Researcher: A tyrosine sits in an arginine-flanked loop of our target, an SMI1/KNR4 family protein from Capnocytophaga sputigena.

The target sequence is: MNYLKKLQQSDEFEYCEGATAEEIQIVETSLGVLLPKAYVKFLNECGSCNFGDTYINGVYKEDGTLSYPVVELTKQLREELNVPDDFLVLNYEINEYLILYKVSKNRYSQRFKSI

The starting antibody Fv is: VH: EVQLVQSGAEVKKPGASVKVSCKASGYTSSKDSVYWVRQAPGQGLEWIGEIDLEDLKKNFNEKFKSRATLTVDTSTSTAYLELSSLRSEDTAVYYCARKHLRVYWGQGTLVTVSS VL: DIQMTQSPSSLSASVGDRVTITCKASQNIDDDLAWFQQKPGKAPKGLIRSGDILLSGVPSRFSGSGSGTDFTLTISSLQPEDFATYYCQQFYSDVYTFGQGTKVEIK

In silico complex, binder last:
Amino acid sequence: MNYLKKLQQSDEFEYCEGATAEEIQIVETSLGVLLPKAYVKFLNECGSCNFGDTYINGVYKEDGTLSYPVVELTKQLREELNVPDDFLVLNYEINEYLILYKVSKNRYSQRFKSI
Amino acid sequence: EVQLVQSGAEVKKPGASVKVSCKASGYTSSKDSVYWVRQAPGQGLEWIGEIDLEDLKKNFNEKFKSRATLTVDTSTSTAYLELSSLRSEDTAVYYCARKHLRVYWGQGTLVTVSS
Amino acid sequence: DIQMTQSPSSLSASVGDRVTITCKASQNIDDDLAWFQQKPGKAPKGLIRSGDILLSGVPSRFSGSGSGTDFTLTISSLQPEDFATYYCQQFYSDVYTFGQGTKVEIK
């Protein structure tokens, strides 16, 4: 299922310049995780986005400025809220909600290893 | 970044055993696995087996399962492949590969089995 | 074990050519396939993961496509440094089998 296509059908959807393969690798190495294919596609096509008032953090690029909000937020909440290292933090609104994305432990594959 | 340095070339007689080492330096993770590949002269790549560094589970190509032993020494960051009951067709370059976010390769170890 | 069949086994091409290499799995492997380049005397180098995700540092002339059983590596405009042997490898099963390799030679 292509969730990006469904989001692009909404007039509340906004996004920024997409991330390069090198920028995506920086996310992976900074967080120590291999990103799911769907999130890689999101980073490549959108970088970061919002749907209405809800932000989905990724790689942010504007007017030559480059930052990594998903890295910053995930590292912050791993320390502050003990978020496990096999999660990404896509958004955090204090006293409202926390958006997490569990990443695969099967490195170089999108499947979990059998027991 | 991870560097893998393998032990030097070996010459063995049929029926002997060989033990190839693969030492990692630089950034490593307990979530890595190490797998071994060989390449006979002029031939393709053949996967031998893998040891997961997190849980120490092993998986083998059935062809090698009875003769191959995979071990790791975490104190030295060194993985080992031991192949017993060597035959002339075991002559090959043996590679270690460390897998997590990327696949990093050792330089290869030539093992020559001749009478 | 899952058999990976590459074709062609070898090909001759000129600088600037578009090169297409295929890899067929004996059963569904979803998109759990990687492509590697190997030059003589060297360890393999990763190019593509998950069927179509280009690895960092790999030139954009390389691309991957496919899912299920049929996968393709494409080099859009062959360069002198691309003359090498290419392998696919599946990571779907517990035994990570390789294709037989495709040697790309200068014409």
């Amino acid at each position: 299922m292509n969730y990006l296509k469904k989001l692009q059908q909404s007039d509340e959807f906004e996004y920024c310049e997409g991330a390069t393969a090198e920028e995506i690798q920086i996310v992976e190495t900074s967080l120590g995780v291999l990103l799911p294919k769907a999130y890689v596609k999101f980073l490549n096509e959108c970088g970061s986005c919002n749907f209405g008032d809800t932000y989905i953090n990724g790689v942010y690029k504007e007017d030559g400025t480059l930052s990594y909000p998903v890295v910053e937020l995930t590292k912050q909440l791993r320390e502050e809220l003990n978020v496990p290292d096999d999660f990404l933090v896509l958004n955090y609104e204090i006293n409202e909600y926390l958006i997490l994305y569990k990443v695969s432990k099967n490195r170089y594959s999108q499947r979990f290893k059998s027991i | 970044e991870v560097q893998l340095v393998q032990s030097g070339a070996e010459v063995k007689k049929p029926g002997a055993s060989v033990k190839v080492s693969c030492k990692a330096s630089g950034y490593t993770s307990s979530k890595d696995s190490v797998y071994w590949v060989r390449q006979a002269p002029g031939q393709g790549l053949e996967w031998i087996g893998e040891i997961d560094l997190e849980d120490l589970k092993k998986n083998f190509n059935e062809k090698f399962k009875s003769r191959a032993t995979l071990t790791v020494d975490t104190s030295t960051s060194t993985a080992y492949l031991e192949l017993s009951s060597l035959r002339s067709e075991d002559t090959a370059v043996y590679y270690c590969a460390r897998k997590h976010l990327r696949v990093y390769w050792g330089q290869g170890t030539l093992v020559t089995v001749s009478s | 074990d899952i058999q990976m069949t590459q074709s062609p086994s070898s090909l001759s091409a000129s600088v600037g050519d578009r090169v297409t290499i295929t890899c067929k799995a004996s059963q569904n492997i979803d998109d759990d396939l990687a492509w590697f380049q190997q030059k003589p005397g060297k360890a393999p180098k990763g190019l593509i993961r998950s069927g179509d995700i280009l690895l960092s540092g790999v030139p954009s002339r390389f691309s991957g496509s496919g899912s299920g059983t049929d996968f393709t590596l494409t080099i859009s405009s062959l360069q002198p440094e691309d003359f090498a042997t290419y392998y696919c490898q599946q990571f779907y099963s517990d035994v990570y089998t390789f294709g037989q390799g495709t040697k790309v030679e200068i014409k």

Numbering is sequential along each chain; HC and LC mark the binder's heavy and light chains. How does it sit?

Modeller: All structures and binding outcomes here are model outputs, not measurements. That tyrosine, target Y108, is surrounded by HC K99 and V103 and LC A34, R49 and F91. HC L101 covers target T29 and G32 to L34, while LC D31 and D52 pair with target K37.

Researcher: Should I expect LC Y92W to leave binding intact, or change it?

Modeller: Leave it intact, by prediction. Either CDR-L3 residue packs on target R111 and hydrogen-bonds to it through the backbone, so the larger ring seems to add nothing. Y92 stays.

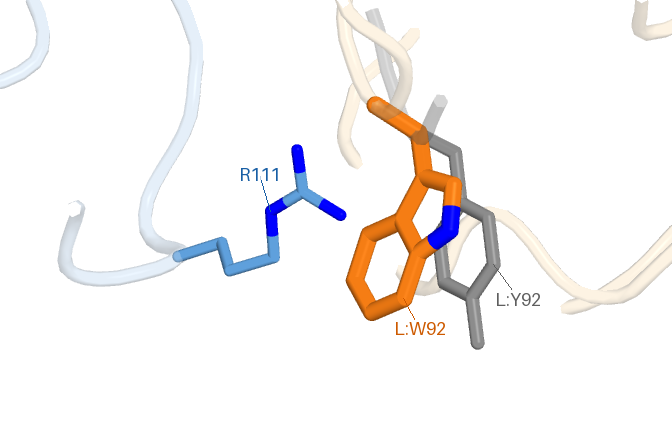
LC Y92W beside target R111, with the old side chain gray, the new one orange and the target blue. In every panel, a dashed line is a polar contact in that particular model; some don't hold up in repeat predictions, and the text doesn't count them.

Researcher: What does LC L54K+S56A do to affinity?

Modeller: It raises predicted affinity, and this candidate becomes the current lead. In CDR-L2, position 54 only grazes target A21 either way. A56 still packs on target E22 and Q25 but loses serine's hydrogen bond to Q25. These contacts don't explain the gain, and neither swap can take sole credit.

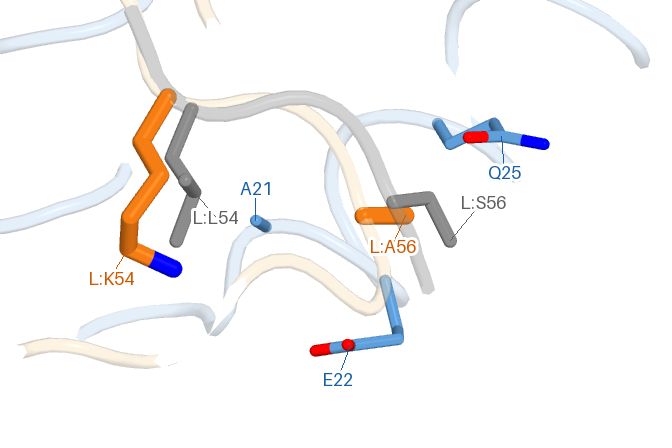
LC L54K+S56A with target A21, E22 and Q25.

Researcher: Would LC R49Q+S50D lose grip on the target?

Modeller: Yes, its predicted grip loosens drastically, leaving no reliable pose, so the lead stands. Framework R49 forms a salt bridge with target E28, packs on L34 and Y108, and hydrogen-bonds to L35's backbone. Neighbouring S50 holds target K37 through its backbone. Glutamine lacks arginine's reach and charge, a plausible cause, though aspartate may contribute.

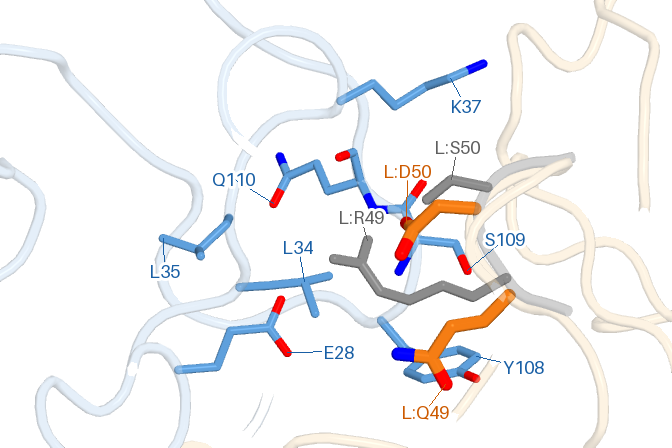
LC R49Q+S50D with target E28, L34, L35, K37 and Y108.

Researcher: Characterise the outcome of HC R102Y.

Modeller: Predicted binding is about unchanged, and R102 stays. This CDR-H3 arginine hydrogen-bonds to target Q25 and forms a salt bridge with E28. Tyrosine packs on Q25 and T29 and hydrogen-bonds to E28, apparently an even trade along this helix.

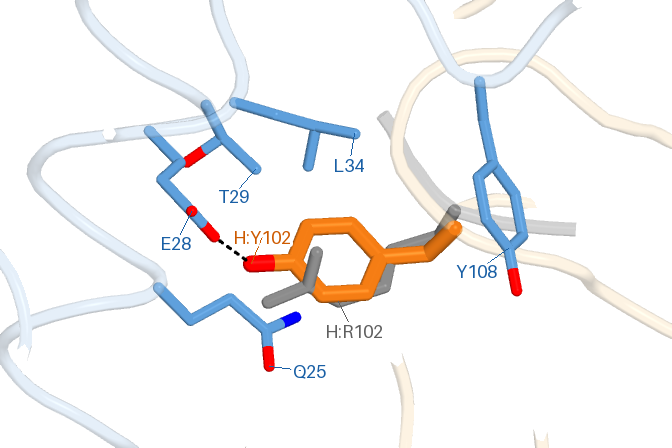
HC R102Y with target Q25, E28 and T29.

Researcher: Is binding preserved, improved or reduced following LC D31E+I53A?

Modeller: Greatly reduced in the prediction, with no dependable placement, and both swaps are dropped. D31 in CDR-L1 pairs with target K37, while I53 in CDR-L2 packs on K37 and V40. Glutamate keeps the charge but lengthens the reach, and alanine removes hydrophobic cover. Either could be responsible.

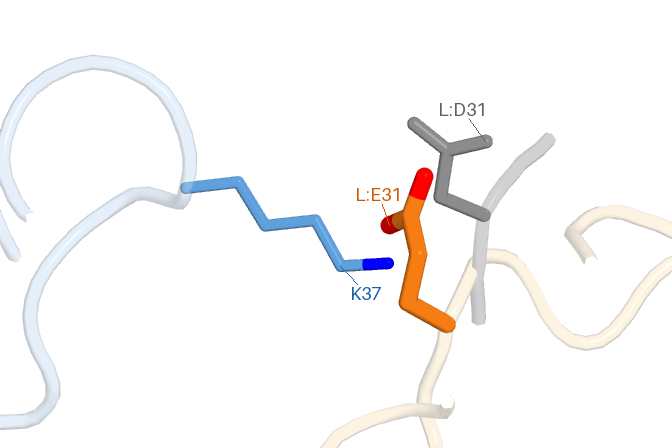
LC D31E beside target K37.

Researcher: How should LC D31Y+D52E rank against the current lead?

Modeller: Far below it in predicted binding; the model cannot settle on a pose. The lead keeps both aspartates, which form salt bridges with target K37. Tyrosine removes one charge and glutamate moves the other, probably spoiling the fit around that lysine.

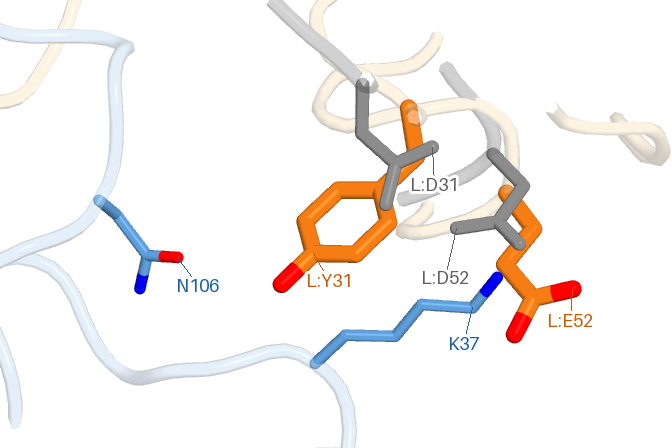
LC D31Y+D52E with target K37 and N106.

Researcher: Should I expect LC L55S+F91E to change binding?

Modeller: Yes, for the worse, the model says, so neither is kept. L55 brushes target A21 and Y108, and serine reaches only A21. F91 in CDR-L3 packs on Y108, whereas glutamate pairs with target R107. The pose shifts, and HC V103 and LC R49 also lose Y108. A salt bridge seems poor compensation for that packing.

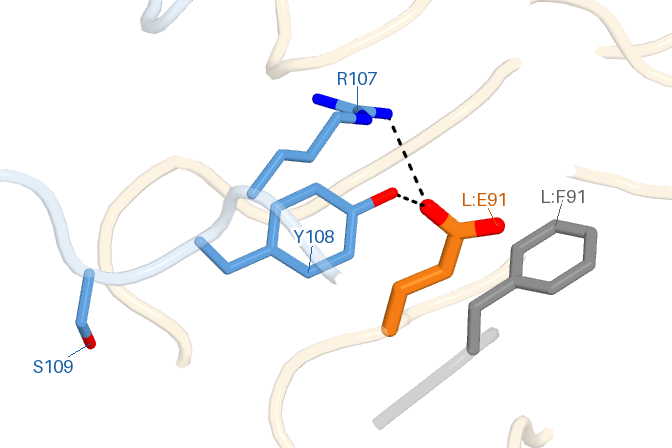
LC F91E with target R107, Y108 and S109.

Researcher: What does LC D32L+F91V do to affinity?

Modeller: It reduces predicted affinity, and the lead is unchanged. In the lead, CDR-L1's D32 only skims target S109 to R111; leucine skims R107 instead. V91 still packs on Y108, but the pose moves and LC R49 loses that ring. HC K31 trades its salt bridge with target D85 for a backbone hydrogen bond to N106. Valine may be too small to preserve the arrangement.

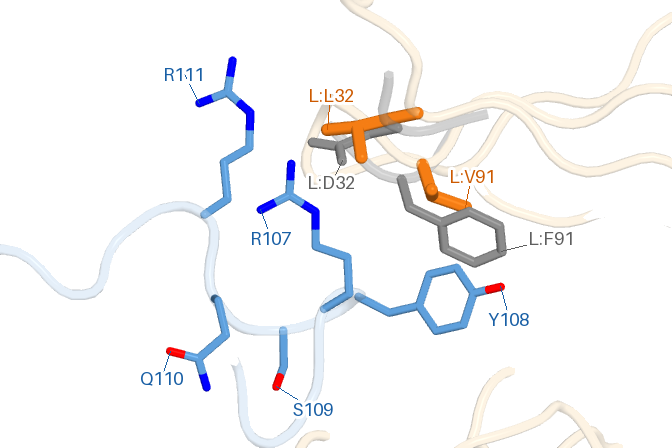
LC D32L+F91V with target R107 through R111.

Researcher: Would HC E54Q+H100I lose grip?

Modeller: Yes, severely by prediction, with no trustworthy pose, so both are discarded. E54 in CDR-H2 has no lasting contact, and H100 in CDR-H3 only brushes target G32, R107 and Y108. The contacts don't explain this, though isoleucine could distort the loop.

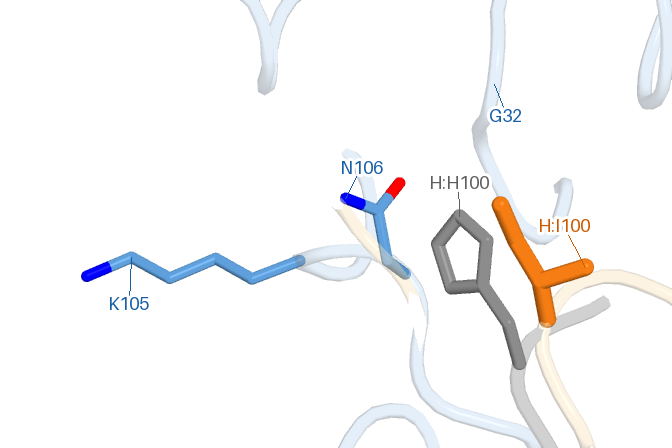
HC H100I with target G32, K105 and N106.

Researcher: Characterise HC V103D+LC F91T.

Modeller: Predicted binding is impaired, and the lead stands. Like the originals, both new residues pack on target Y108, and D103 adds a hydrogen bond to it. The pose shifts: HC K31 packs on target D85 and HC E54 pairs with K105, but LC R49 loses Y108. The ring seems to prefer hydrophobic partners here.

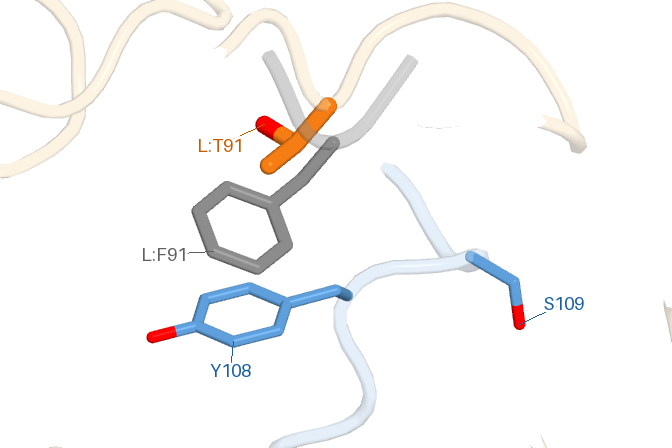
LC F91T with target Y108 and S109.

Researcher: Is binding preserved, improved or reduced following LC D52S?

Modeller: Reduced, the model predicts, so D52 stays. Short, neutral serine gives up the salt bridge and hardly reaches target K37, and LC S50's backbone hydrogen bond to K37 disappears too. The aspartate probably holds the lysine in place for its neighbour.

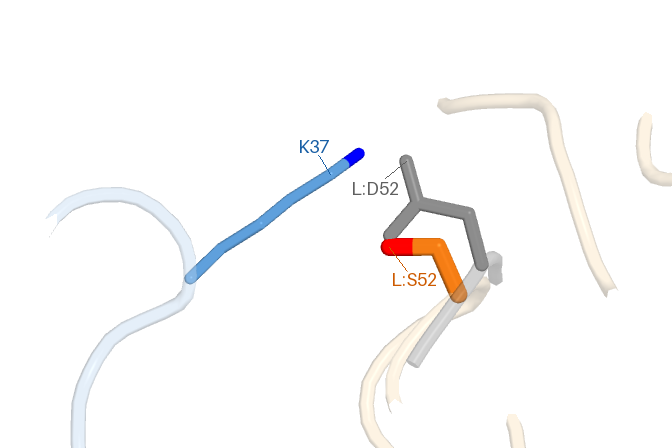
LC D52S beside target K37.

Researcher: How should HC L101F+LC A56S rank against the current lead?

Modeller: Far below in predicted binding, without a credible pose, and neither carries forward. L101 in CDR-H3 fits against target T29, G32, V33 and L34, and A56 against E22 and Q25. The starting design docks with S56, so I suspect phenylalanine's bulk, though this candidate doesn't isolate it.

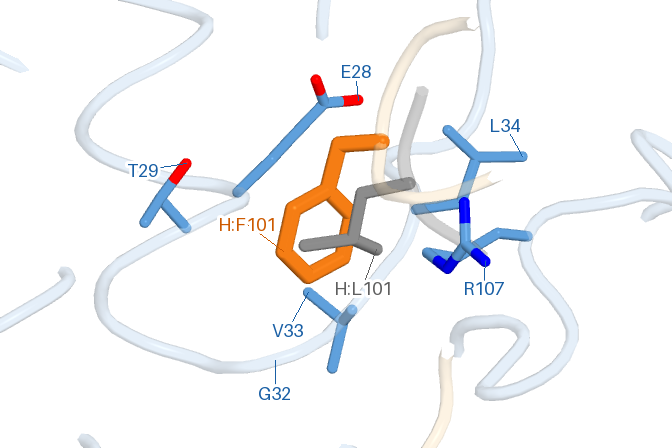
HC L101F with target T29, G32, V33 and L34.

Researcher: Should I expect LC D94I to change binding?

Modeller: No, it is predicted to stay about the same, so D94 remains. The CDR-L3 aspartate has no persistent partner. Isoleucine packs on target F112, but that hydrophobic contact apparently adds little.

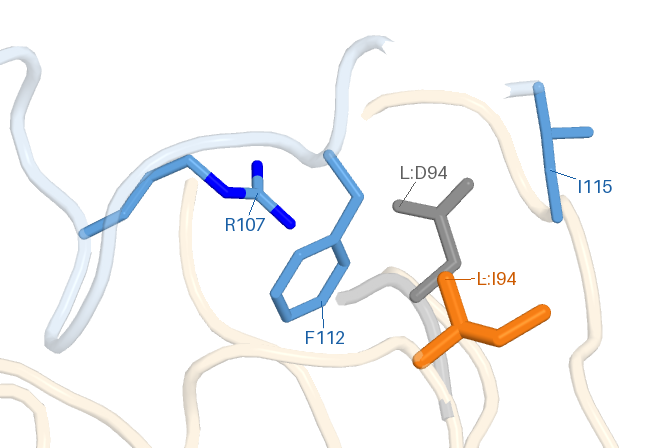
LC D94I with target R107, F112 and I115.

Researcher: What does HC K99Q do to affinity?

Modeller: It raises predicted affinity, making this the current lead. In CDR-H3, lysine only packs on target Y108. Glutamine also packs on R107 and hydrogen-bonds to S109 and the backbone of Y108 and S109. LC Y96 gains packing and a hydrogen bond with S109, and LC D32 pairs with target K105, while HC K31 loses D85. A neutral amide that donates and accepts hydrogen bonds probably suits this positive loop better.

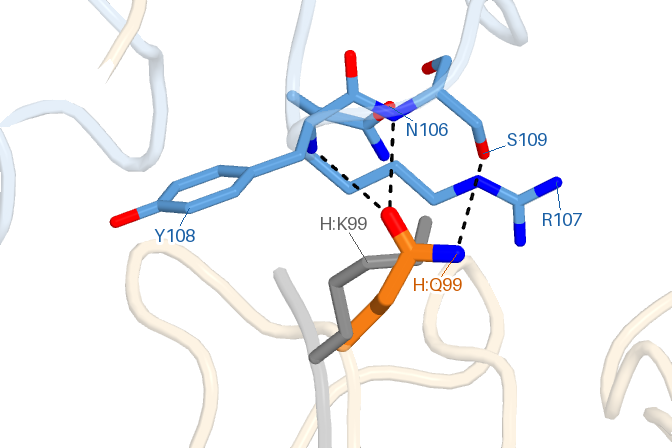
HC K99Q with target N106 through S109.

Researcher: Would HC D52G+LC F91V lose grip?

Modeller: Yes, its predicted grip loosens, and the lead holds. HC D52 in CDR-H2 forms salt bridges with target R107 and R111; glycine merely grazes R111 and F112. F91 packs on Y108 and S109, while valine only brushes Y108 and Q110. HC Q99 loses R107 and the S109 backbone, and HC L101 loses N106. Both lost charge and lost bulk could matter.

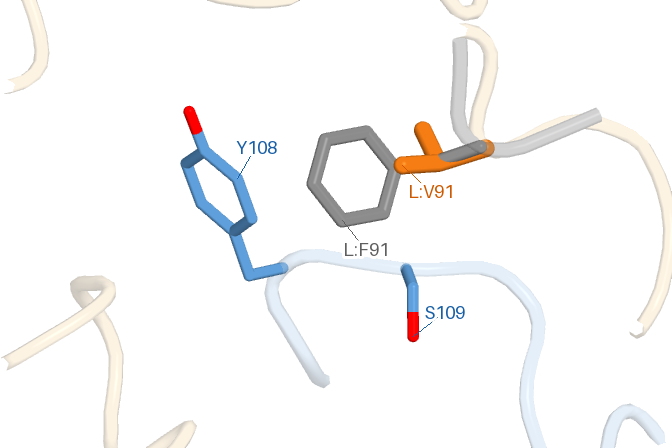
LC F91V with target Y108 and S109.

Researcher: Characterise HC V103I+LC D94A.

Modeller: Predicted binding improves, giving a new lead. Isoleucine, like valine, packs on target Y108, perhaps filling the space better; position 94 has no steady partner either way. In CDR-H1, K31 regains target D85, D32 hydrogen-bonds to N106 and S33 packs on R107, while LC D32 loses K105. Neither swap is isolated, so the credit is uncertain.

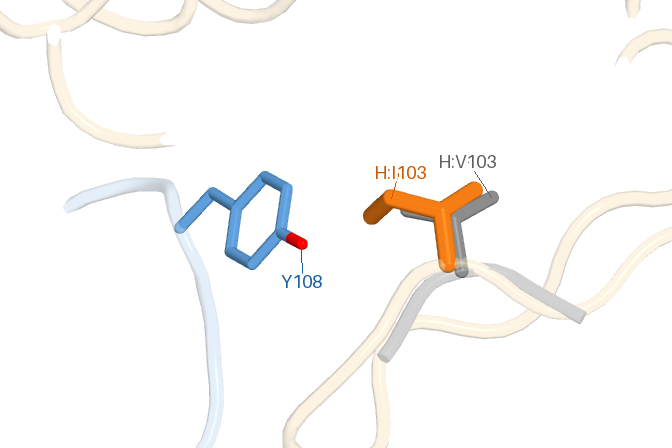
HC V103I beside target Y108.

Researcher: Which design is best overall?

Modeller: That one, carrying HC K99Q+V103I and LC L54K+S56A+D94A. Its predicted binding is far better than the start's, with moderate confidence in the interface.

Its sequence is: VH: EVQLVQSGAEVKKPGASVKVSCKASGYTSSKDSVYWVRQAPGQGLEWIGEIDLEDLKKNFNEKFKSRATLTVDTSTSTAYLELSSLRSEDTAVYYCARQHLRIYWGQGTLVTVSS VL: DIQMTQSPSSLSASVGDRVTITCKASQNIDDDLAWFQQKPGKAPKGLIRSGDIKLAGVPSRFSGSGSGTDFTLTISSLQPEDFATYYCQQFYSAVYTFGQGTKVEIK

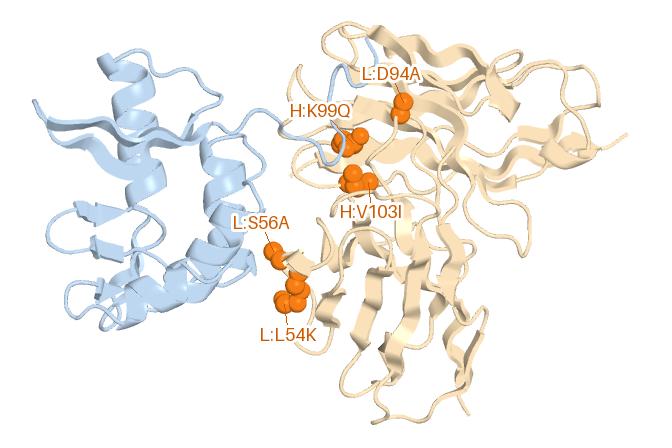
The final complex, target pale blue and binder pale orange, with side chains that differ from the start as orange spheres.

Researcher: What does this target want from a binder?

Modeller: The predictions favor enclosing target Y108 with hydrophobic HC I103 and LC F91, alongside LC R49, which also pairs with target E28. They favor a neutral amide at HC 99 for the Y108–S109 backbone, and leucine at HC 101 against target T29 to V33. Target K37 suits aspartates at LC 31 and 52 with hydrophobic LC I53 nearby, while target R107 and R111 suit an acidic CDR-H2, notably HC D52.

The tested swaps at LC 92, LC 94 and HC 102 are tolerated. The predictions disfavor losing the acid at LC 52 and, on weaker evidence from paired swaps, shrinking LC F91, enlarging HC L101, replacing LC R49 or HC H100, and otherwise disturbing the residues around target K37.